The target was a lytic transglycosylase subunit from Pseudomonas.

Target sequence: MLFAIALQESGARLRGHLMPWPWTLNVAGKPQRFARRDEACAALKQALIRHDPKRIDVGLGQTNLGYHPDRYHSACEALDPRANLAVTAALLRAHYADSGDWAVAAGRYHRPAGGKPAARYRRQFSQHWQRVQAVVASPRGPQP

Starting minibinder sequence: MKKKKSSKEEIIEELEQMLYTLQIMIEVSVEFIDDTPKFSEKDRKNMKRVYRLMKEAYNELLEELKEVKQ

Here is the predicted structure of the unmutated complex.
């Protein structure tokens, strides 16, 4: 469950493998990936000077800093793989408690209001999940 | 003075970050299962399968790292 969400949110192609990548930002709809944590942290600090935190998603689960301002001790803590995934897990559990279905919860994680955007996310999540299983089961997996 | 990393050193660093990320994913996934109220039998089966696949992927990346270091 968490792996598939991380892959959908922050997935990157690394040496022929599709994997979640923690040094990942989305700033005002523009995805950015960095080779190193310190580079991502510097970019995040710049993004916070120029943009509303509600337009900034961070890390493995792409936690929105504007809608979840109290989940981290600092902005760059949101890049930490363990801290980020812990927040993602907590948010996903809340949506599961409301829906009783993990795929529905995953869609609501992306779009809390539900509807067609959340339904599209659920479909993409399920398809992406199937591709992940095929790639991981075959180390030389087909090009996605 | 800039340190210039070799292509081999860059590959090693990337593989180590991939392994670190996957290790954290595995650990948090176990904690998530342990900390969450009852899962359906279908969900538990799917989570066990994913856990196994992540461990297999980890071992394959570890072998790739060993080969690069040789």
């Amino acid at each position: 469950m968490l792996f598939a969400i991380a892959l959908q949110e922050s997935g990157a192609r690394l040496r022929g493998h599709l994997m979640p990548w923690p040094w990942t930002l989305n700033v005002a709809g523009k995805p950015q990936r960095f080779a190193r944590r310190d580079e991502a942290c510097a970019a995040l600090k710049q993004a916070l000077i120029r943009h509303d935190p509600k337009r900034i998603d961070v890390g493995l689960g792409q936690t929105n800093l504007g809608y979840h301002p109290d989940r981290y001790h600092s902005a760059c803590e949101a890049l930490d793989p363990r801290a980020n995934l812990a927040v993602t897990a907590a948010l996903l559990r809340a949506h599961y408690a409301d829906s009783g279905d993990w795929a529905v919860a995953a869609g609501r994680y992306h779009r809390p209001a539900g509807g067609k955007p959340a339904a599209r996310y659920r479909r993409q999540f399920s398809q992406h999940w199937q591709r992940v299983q095929a790639v991981v089961a075959s180390p030389r997996g087909p090009q996605p | 003075m800039k340190k210039k990393k070799s292509s081999k050193e860059e590959i090693i660093e990337e593989l180590e970050q991939m392994l670190y990320t996957l290790q954290i994913m595995i650990e948090v996934s176990v904690e998530f299962i342990d900390d969450t109220p009852k899962f359906s039998e279908k969900d538990r089966k799917n989570m066990k399968r994913v856990y196994r696949l992540m461990k297999e992927a980890y071992n394959e990346l570890l072998e790739e790292l060993k080969e690069v270091k040789q």

All structures and binding outcomes were predicted by computation, and none was measured.

## Variant 1: E13H and E64L

The binder's Glu13 (helix 1) and Glu64 (helix 2) formed salt bridges with target Arg36 and Arg15, respectively. Carrying E13H and E64L, the binder was predicted to bind worse than the starting design, which remained the incumbent (the best so far, and the basis of each variant). No reliable placement emerged. Lost charge pairing was a plausible cause, although neither substitution was isolated.

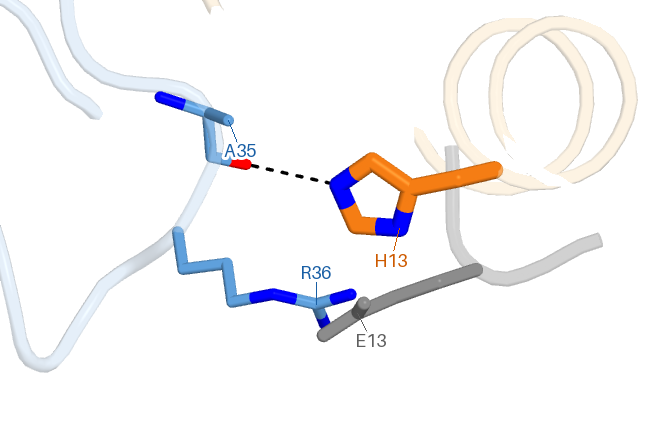
E13H near target Ala35 and Arg36, with the old side chain gray, the new one orange and target residues blue. Here and below, any dashes link polar atoms that lie close in one sampled model; only those that persist from model to model count as bonds in the text.

## Variant 2: K4E and M18P

Binder loop residue Lys4 had no stable target contact, while Met18 in helix 1 lay against target Leu14, Arg15 and Met19. Due to K4E and M18P, the modelled interaction was undermined, and the binding mode became uncertain. Proline lacks a backbone NH and may have distorted the helix.

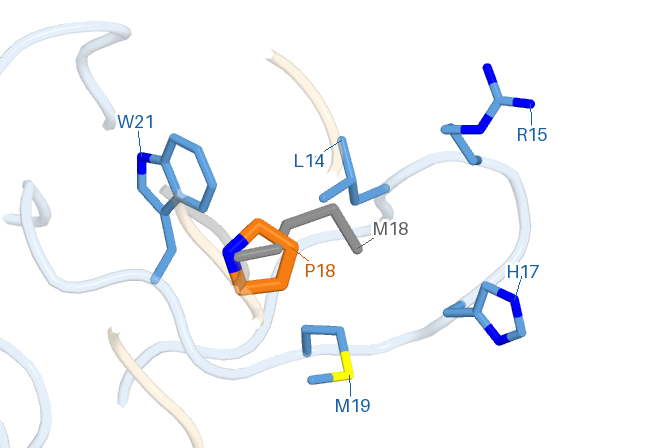
M18P beside target Leu14, Arg15, His17, Met19 and Trp21.

## Variant 3: M18P and R49K

Here the replacement of Met18 was paired with one at binder Arg49 in helix 2, which grazed target Gln133. After M18P and R49K, the binder showed a predicted loss in affinity and again could not be placed reliably. Proline, common to both variants, was the likelier cause.

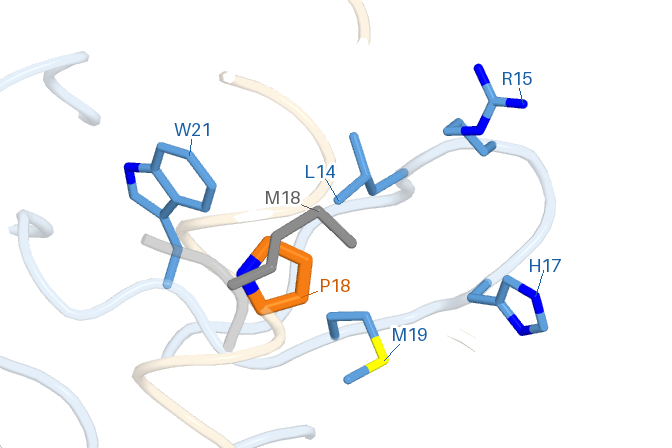
M18P with target Leu14, Arg15, His17, Met19 and Trp21.

## Variant 4: T36S and R49K

Thr36, in the loop between the binder's helices, hydrogen-bonded to target Arg93 and rested on Trp102; Arg49 lay at the interface's edge. Predicted affinity following T36S and R49K turned out higher, making this variant the incumbent. Ser36 kept both contacts, while Lys49 had no persistent partner. Binder Pro37 gained packing with target Tyr96 and Trp102, and binder Phe32 with target Met1. Removing a methyl group may have let the loop settle closer, but credit could not be divided.

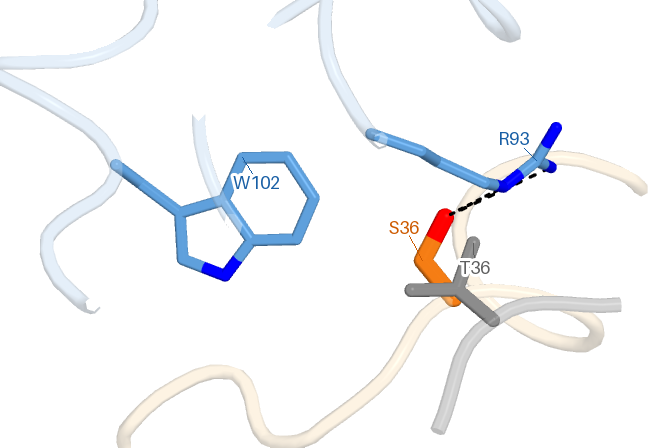
T36S beside target Arg93 and Trp102.

## Variant 5: K38N

Binder Lys38, in the same loop, made a backbone hydrogen bond to target Trp102. Carrying K38N, the binder was predicted to bind better than the incumbent and replaced it. Asn38 instead hydrogen-bonded to target Tyr96, a partner that may have suited its short amide. Binder Val50 gained contact with target Phe3, while Pro37 lost its packing on target Trp102.

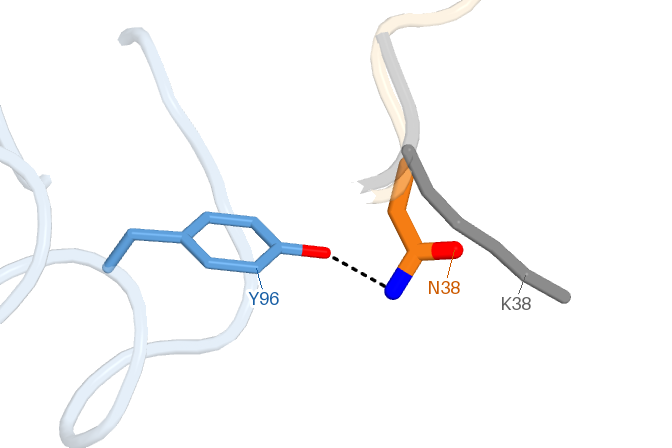
K38N beside target Tyr96.

## Variant 6: F32Y

Binder Phe32, late in helix 1, sat among target Met1, Leu2, Ala89, Leu92, Arg93 and Trp102. Due to F32Y, the modelled interaction was severely undermined, leaving no dependable structure for the complex. This largely nonpolar pocket probably accommodated the added hydroxyl poorly.

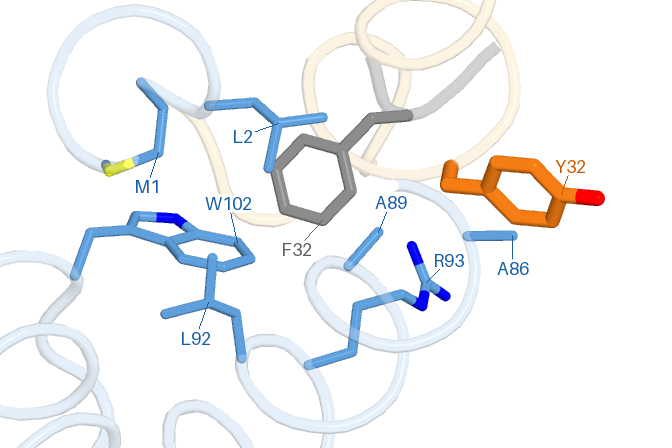
F32Y among target Met1, Leu2, Ala89, Leu92, Arg93 and Trp102.

## Variant 7: P37M

Pro37 in the binder's loop leaned on target Tyr96 and made a backbone hydrogen bond to Trp102. After P37M, the binder showed a large predicted loss in affinity, and its position was unresolved. Proline's ring may have held the loop in a shape that flexible methionine could not maintain.

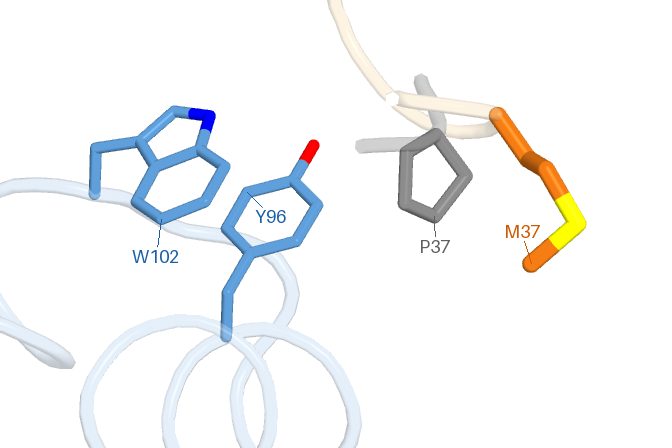
P37M beside target Tyr96 and Trp102.

## Variant 8: E27D

Binder Glu27 in helix 1 formed a salt bridge with target Arg82. Predicted affinity following E27D was essentially unchanged, and the incumbent stayed. Asp27 preserved the bridge, suggesting that the long, flexible arginine could reach either acid.

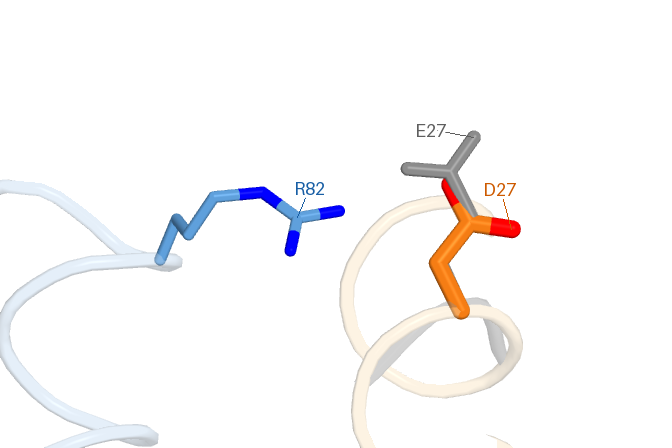
E27D beside target Arg82.

## Variant 9: D35W

Binder loop residue Asp35 only brushed target Arg93. Carrying D35W, the binder was predicted to bind far worse than the incumbent, with no trustworthy binding mode. So light a contact did not explain the loss; the bulky indole may have disturbed the loop.

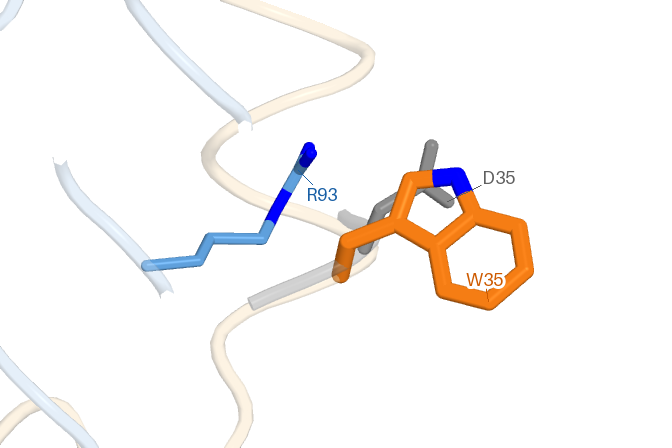
D35W beside target Arg93.

## Variant 10: Q17T and M18Q

In binder helix 1, Gln17 rested on target Trp21 and hydrogen-bonded to Trp23, while Met18 touched target Leu14, Arg15, His17 and Met19. Due to Q17T and M18Q, the modelled interaction was reinforced, and both entered the incumbent.

Thr17 nestled against target Trp21, Pro22 and Trp23, and Gln18 hydrogen-bonded to Arg15 while packing on Trp21. Binder Glu14, Leu22 and Met25 gained contacts along this target segment, whereas Thr21 lost some, and binder Asn46 lost its hydrogen bond to target Gln133. A compact residue beside a helix-compatible hydrogen-bonding one may have suited this mixed surface, but neither was tested alone.

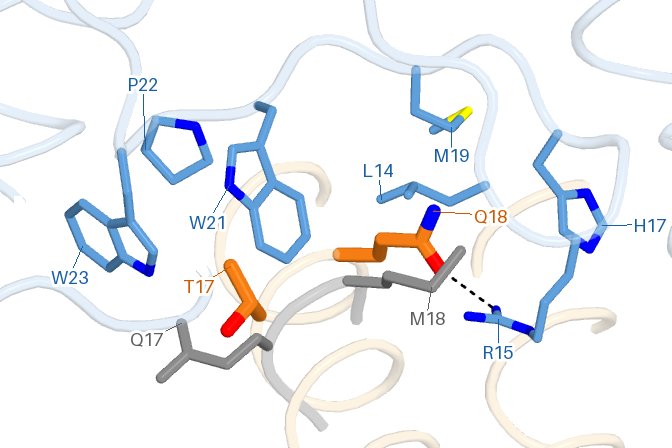
Q17T and M18Q near target Arg15, Met19, Trp21, Pro22 and Trp23.

## Variant 11: E64Y

Binder Glu64 formed a salt bridge with target Arg15 and both hydrogen-bonded to and packed on His17. After E64Y, the binder showed a predicted loss in affinity. Tyr64 merely skimmed target Gln143 and Pro144, and some helix 1 packing shifted or disappeared. Consistent with variant 1, the acid appeared to tether helix 2 to the target's Arg15 loop.

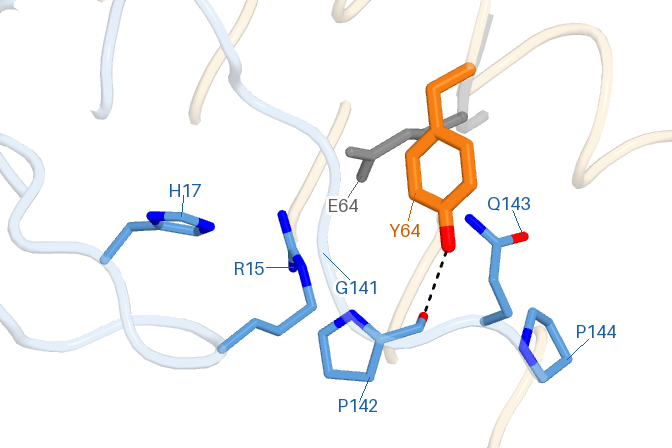
E64Y near target Arg15, His17, Gln143 and Pro144.

## Variant 12: S36P

The binder's Ser36 lay against target Trp102. Predicted affinity following S36P turned out much lower. Pro36 made no lasting contact, binder Pro37 lost its backbone hydrogen bond to Trp102, and binder Met25 and Val28 separated from target Leu2 and Leu85, respectively. Proline probably forced a loop shape that serine and threonine did not.

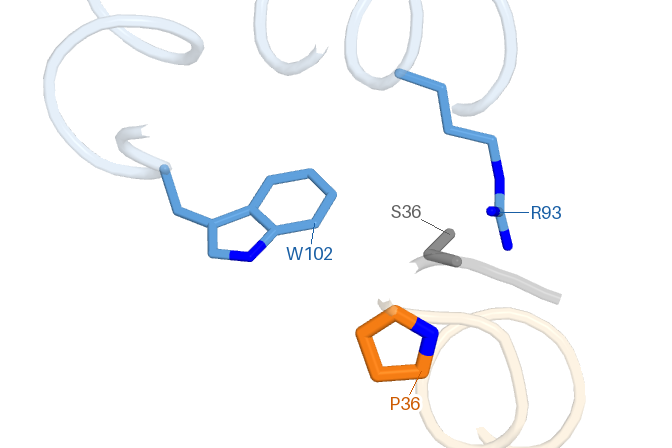
S36P near target Arg93 and Trp102.

## Variant 13: T17E and F32W

Binder Thr17 contacted target Trp21, Pro22 and Trp23, and Phe32 occupied the pocket between target Leu2 and Trp102. Carrying T17E and F32W, the binder was predicted to bind far worse than the incumbent and could not be positioned with certainty. Tryptophan may have overfilled the pocket, or glutamate may have placed charge against nonpolar rings; the effects were not separated.

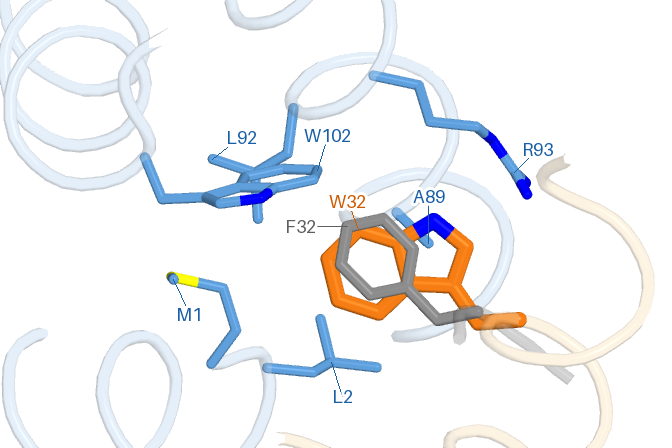
F32W among target Met1, Leu2, Ala89, Leu92, Arg93 and Trp102.

## Variant 14: F32Y

Tyrosine was tried again in the newer incumbent, whose Phe32 touched target Met1, Leu2, Ala89, Leu92 and Trp102. Due to F32Y, the modelled interaction was undermined, though less severely than before. Tyr32 contacted Leu2, Ala89 and Arg93 but left Met1, Leu92 and Trp102, suggesting a poorer fit. Despite new packing elsewhere, binder Glu31 lost its salt bridge with target Arg82, and Pro37 its hydrogen bond to target Trp102.

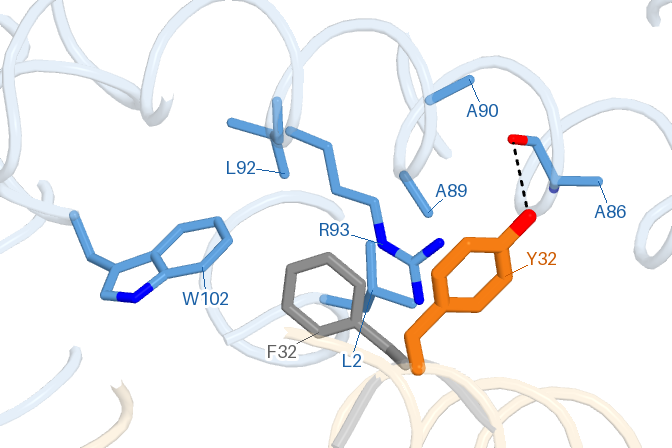
F32Y near target Leu2, Ala89, Leu92, Arg93 and Trp102.

## Variant 15: M47E

Binder Met47 in helix 2 made only marginal contact with target Met1. After M47E, the binder showed a predicted gain in affinity and became the incumbent. Glu47 packed on Met1 and hydrogen-bonded to its backbone, probably supplying a polar anchor that methionine could not. Binder Thr21 and Leu22 gained contact with target Pro22 and Phe3, respectively, while Pro37 left target Tyr96.

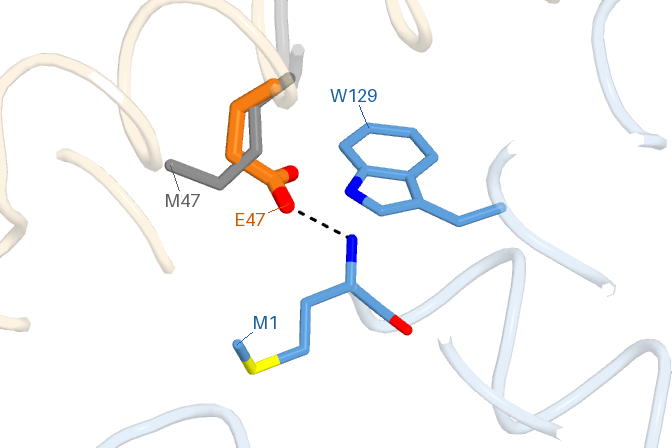
M47E near target Met1 and Trp129.

## Variant 16: N38L and E60A

Binder Asn38 now only grazed target Tyr96 and Trp102, and Glu60 in helix 2 lightly touched target Val136. Predicted affinity following N38L and E60A turned out lower. Leu38 packed on Tyr96 and made a backbone hydrogen bond to it, Ala60 had no stable partner, and binder Val50 lost target Phe3. These mixed changes did not identify which substitution was responsible.

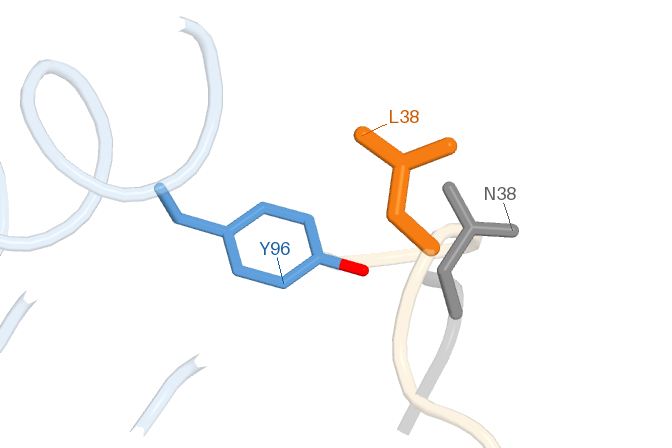
N38L beside target Tyr96.

## Variant 17: K49H and L61M

In binder helix 2, Lys49 had no consistent target partner and Leu61 rested on target His17. Carrying K49H and L61M, the binder was predicted to bind worse than the incumbent. His49 remained unengaged, while Met61 touched both His17 and target Met19. Binder Asn38 gained packing on target Tyr96, and Met25 lost it on target Leu2. The contacts offered no clear explanation.

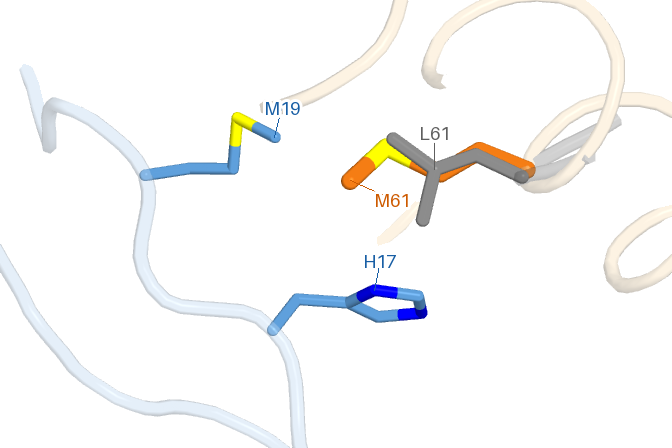
L61M beside target His17 and Met19.

## Variant 18: S29A

Binder Ser29 in helix 1 scarcely reached target Leu2. Due to S29A, the modelled interaction was greatly weakened. Ala29 made no sustained contact, although binder Asn38 and Leu53 gained contacts with target Tyr96 and Val136, respectively. The interface did not account for so large a loss; the hydroxyl may have had a structural role within the binder.

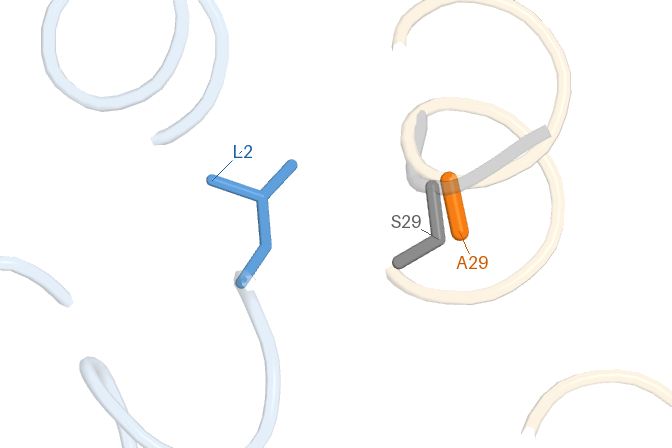
S29A beside target Leu2.

## Variant 19: E27D and A57L

Binder Glu27 paired with target Arg82, and Ala57 in helix 2 sat against target Val136. After E27D and A57L, the binder showed predicted affinity on a par with the incumbent, which was retained. Asp27 again kept the salt bridge. Leu57 left Val136 and brushed target His17, while binder Glu60 and Leu61 gained packing on target His17 and Met19, respectively, possibly offsetting that loss.

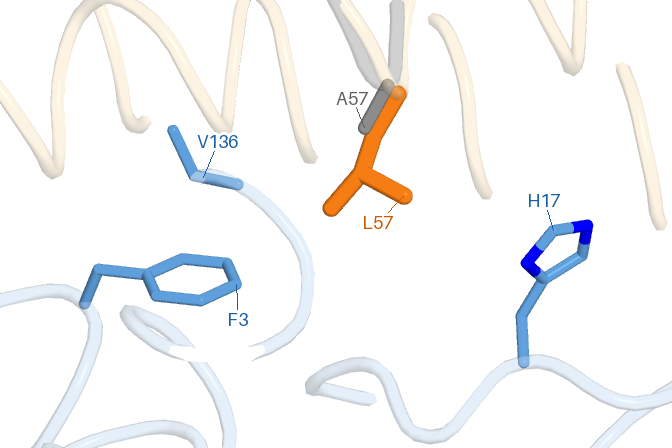
A57L near target Phe3, His17 and Val136.

## Final design and target preferences

The best design was variant 15, which carried Q17T, M18Q, T36S, K38N, M47E and R49K. It had a confidently modelled interface and was predicted to bind far better than the starting design.

Final sequence: MKKKKSSKEEIIEELETQLYTLQIMIEVSVEFIDDSPNFSEKDRKNEKKVYRLMKEAYNELLEELKEVKQ

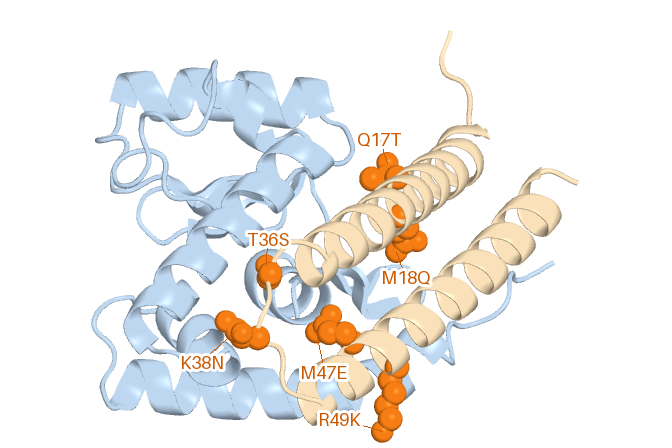
The final complex, with the target pale blue, the binder pale orange and side chains differing from the start as orange spheres.

The predictions favored a nonpolar core, with binder Phe32 in the pocket lined by target Leu2, Ala89, Leu92 and Trp102. Binder Leu22, Met25, Val50 and Met54 covered target Phe3, and Ile24 and Val28 met target Pro81 and Leu85, although these binder positions were never varied.

Around that core, they favored acids at binder position 47 for the target's Met1 backbone, at 64 for target Arg15, and at 27, where either length served, for target Arg82, which also paired with binder Glu31. Compact Thr17 with polar Gln18 suited the target surface from Arg15 to Trp23. Near target Tyr96 and Trp102, the preferred binder loop read Asp35, Ser36, Pro37 and Asn38.

The predictions argued against larger or more polar rings at binder position 32, proline at 18 or 36, tryptophan at 35, and removal of Pro37, Glu64 or the Ser29 hydroxyl, even though Ser29 made little direct contact.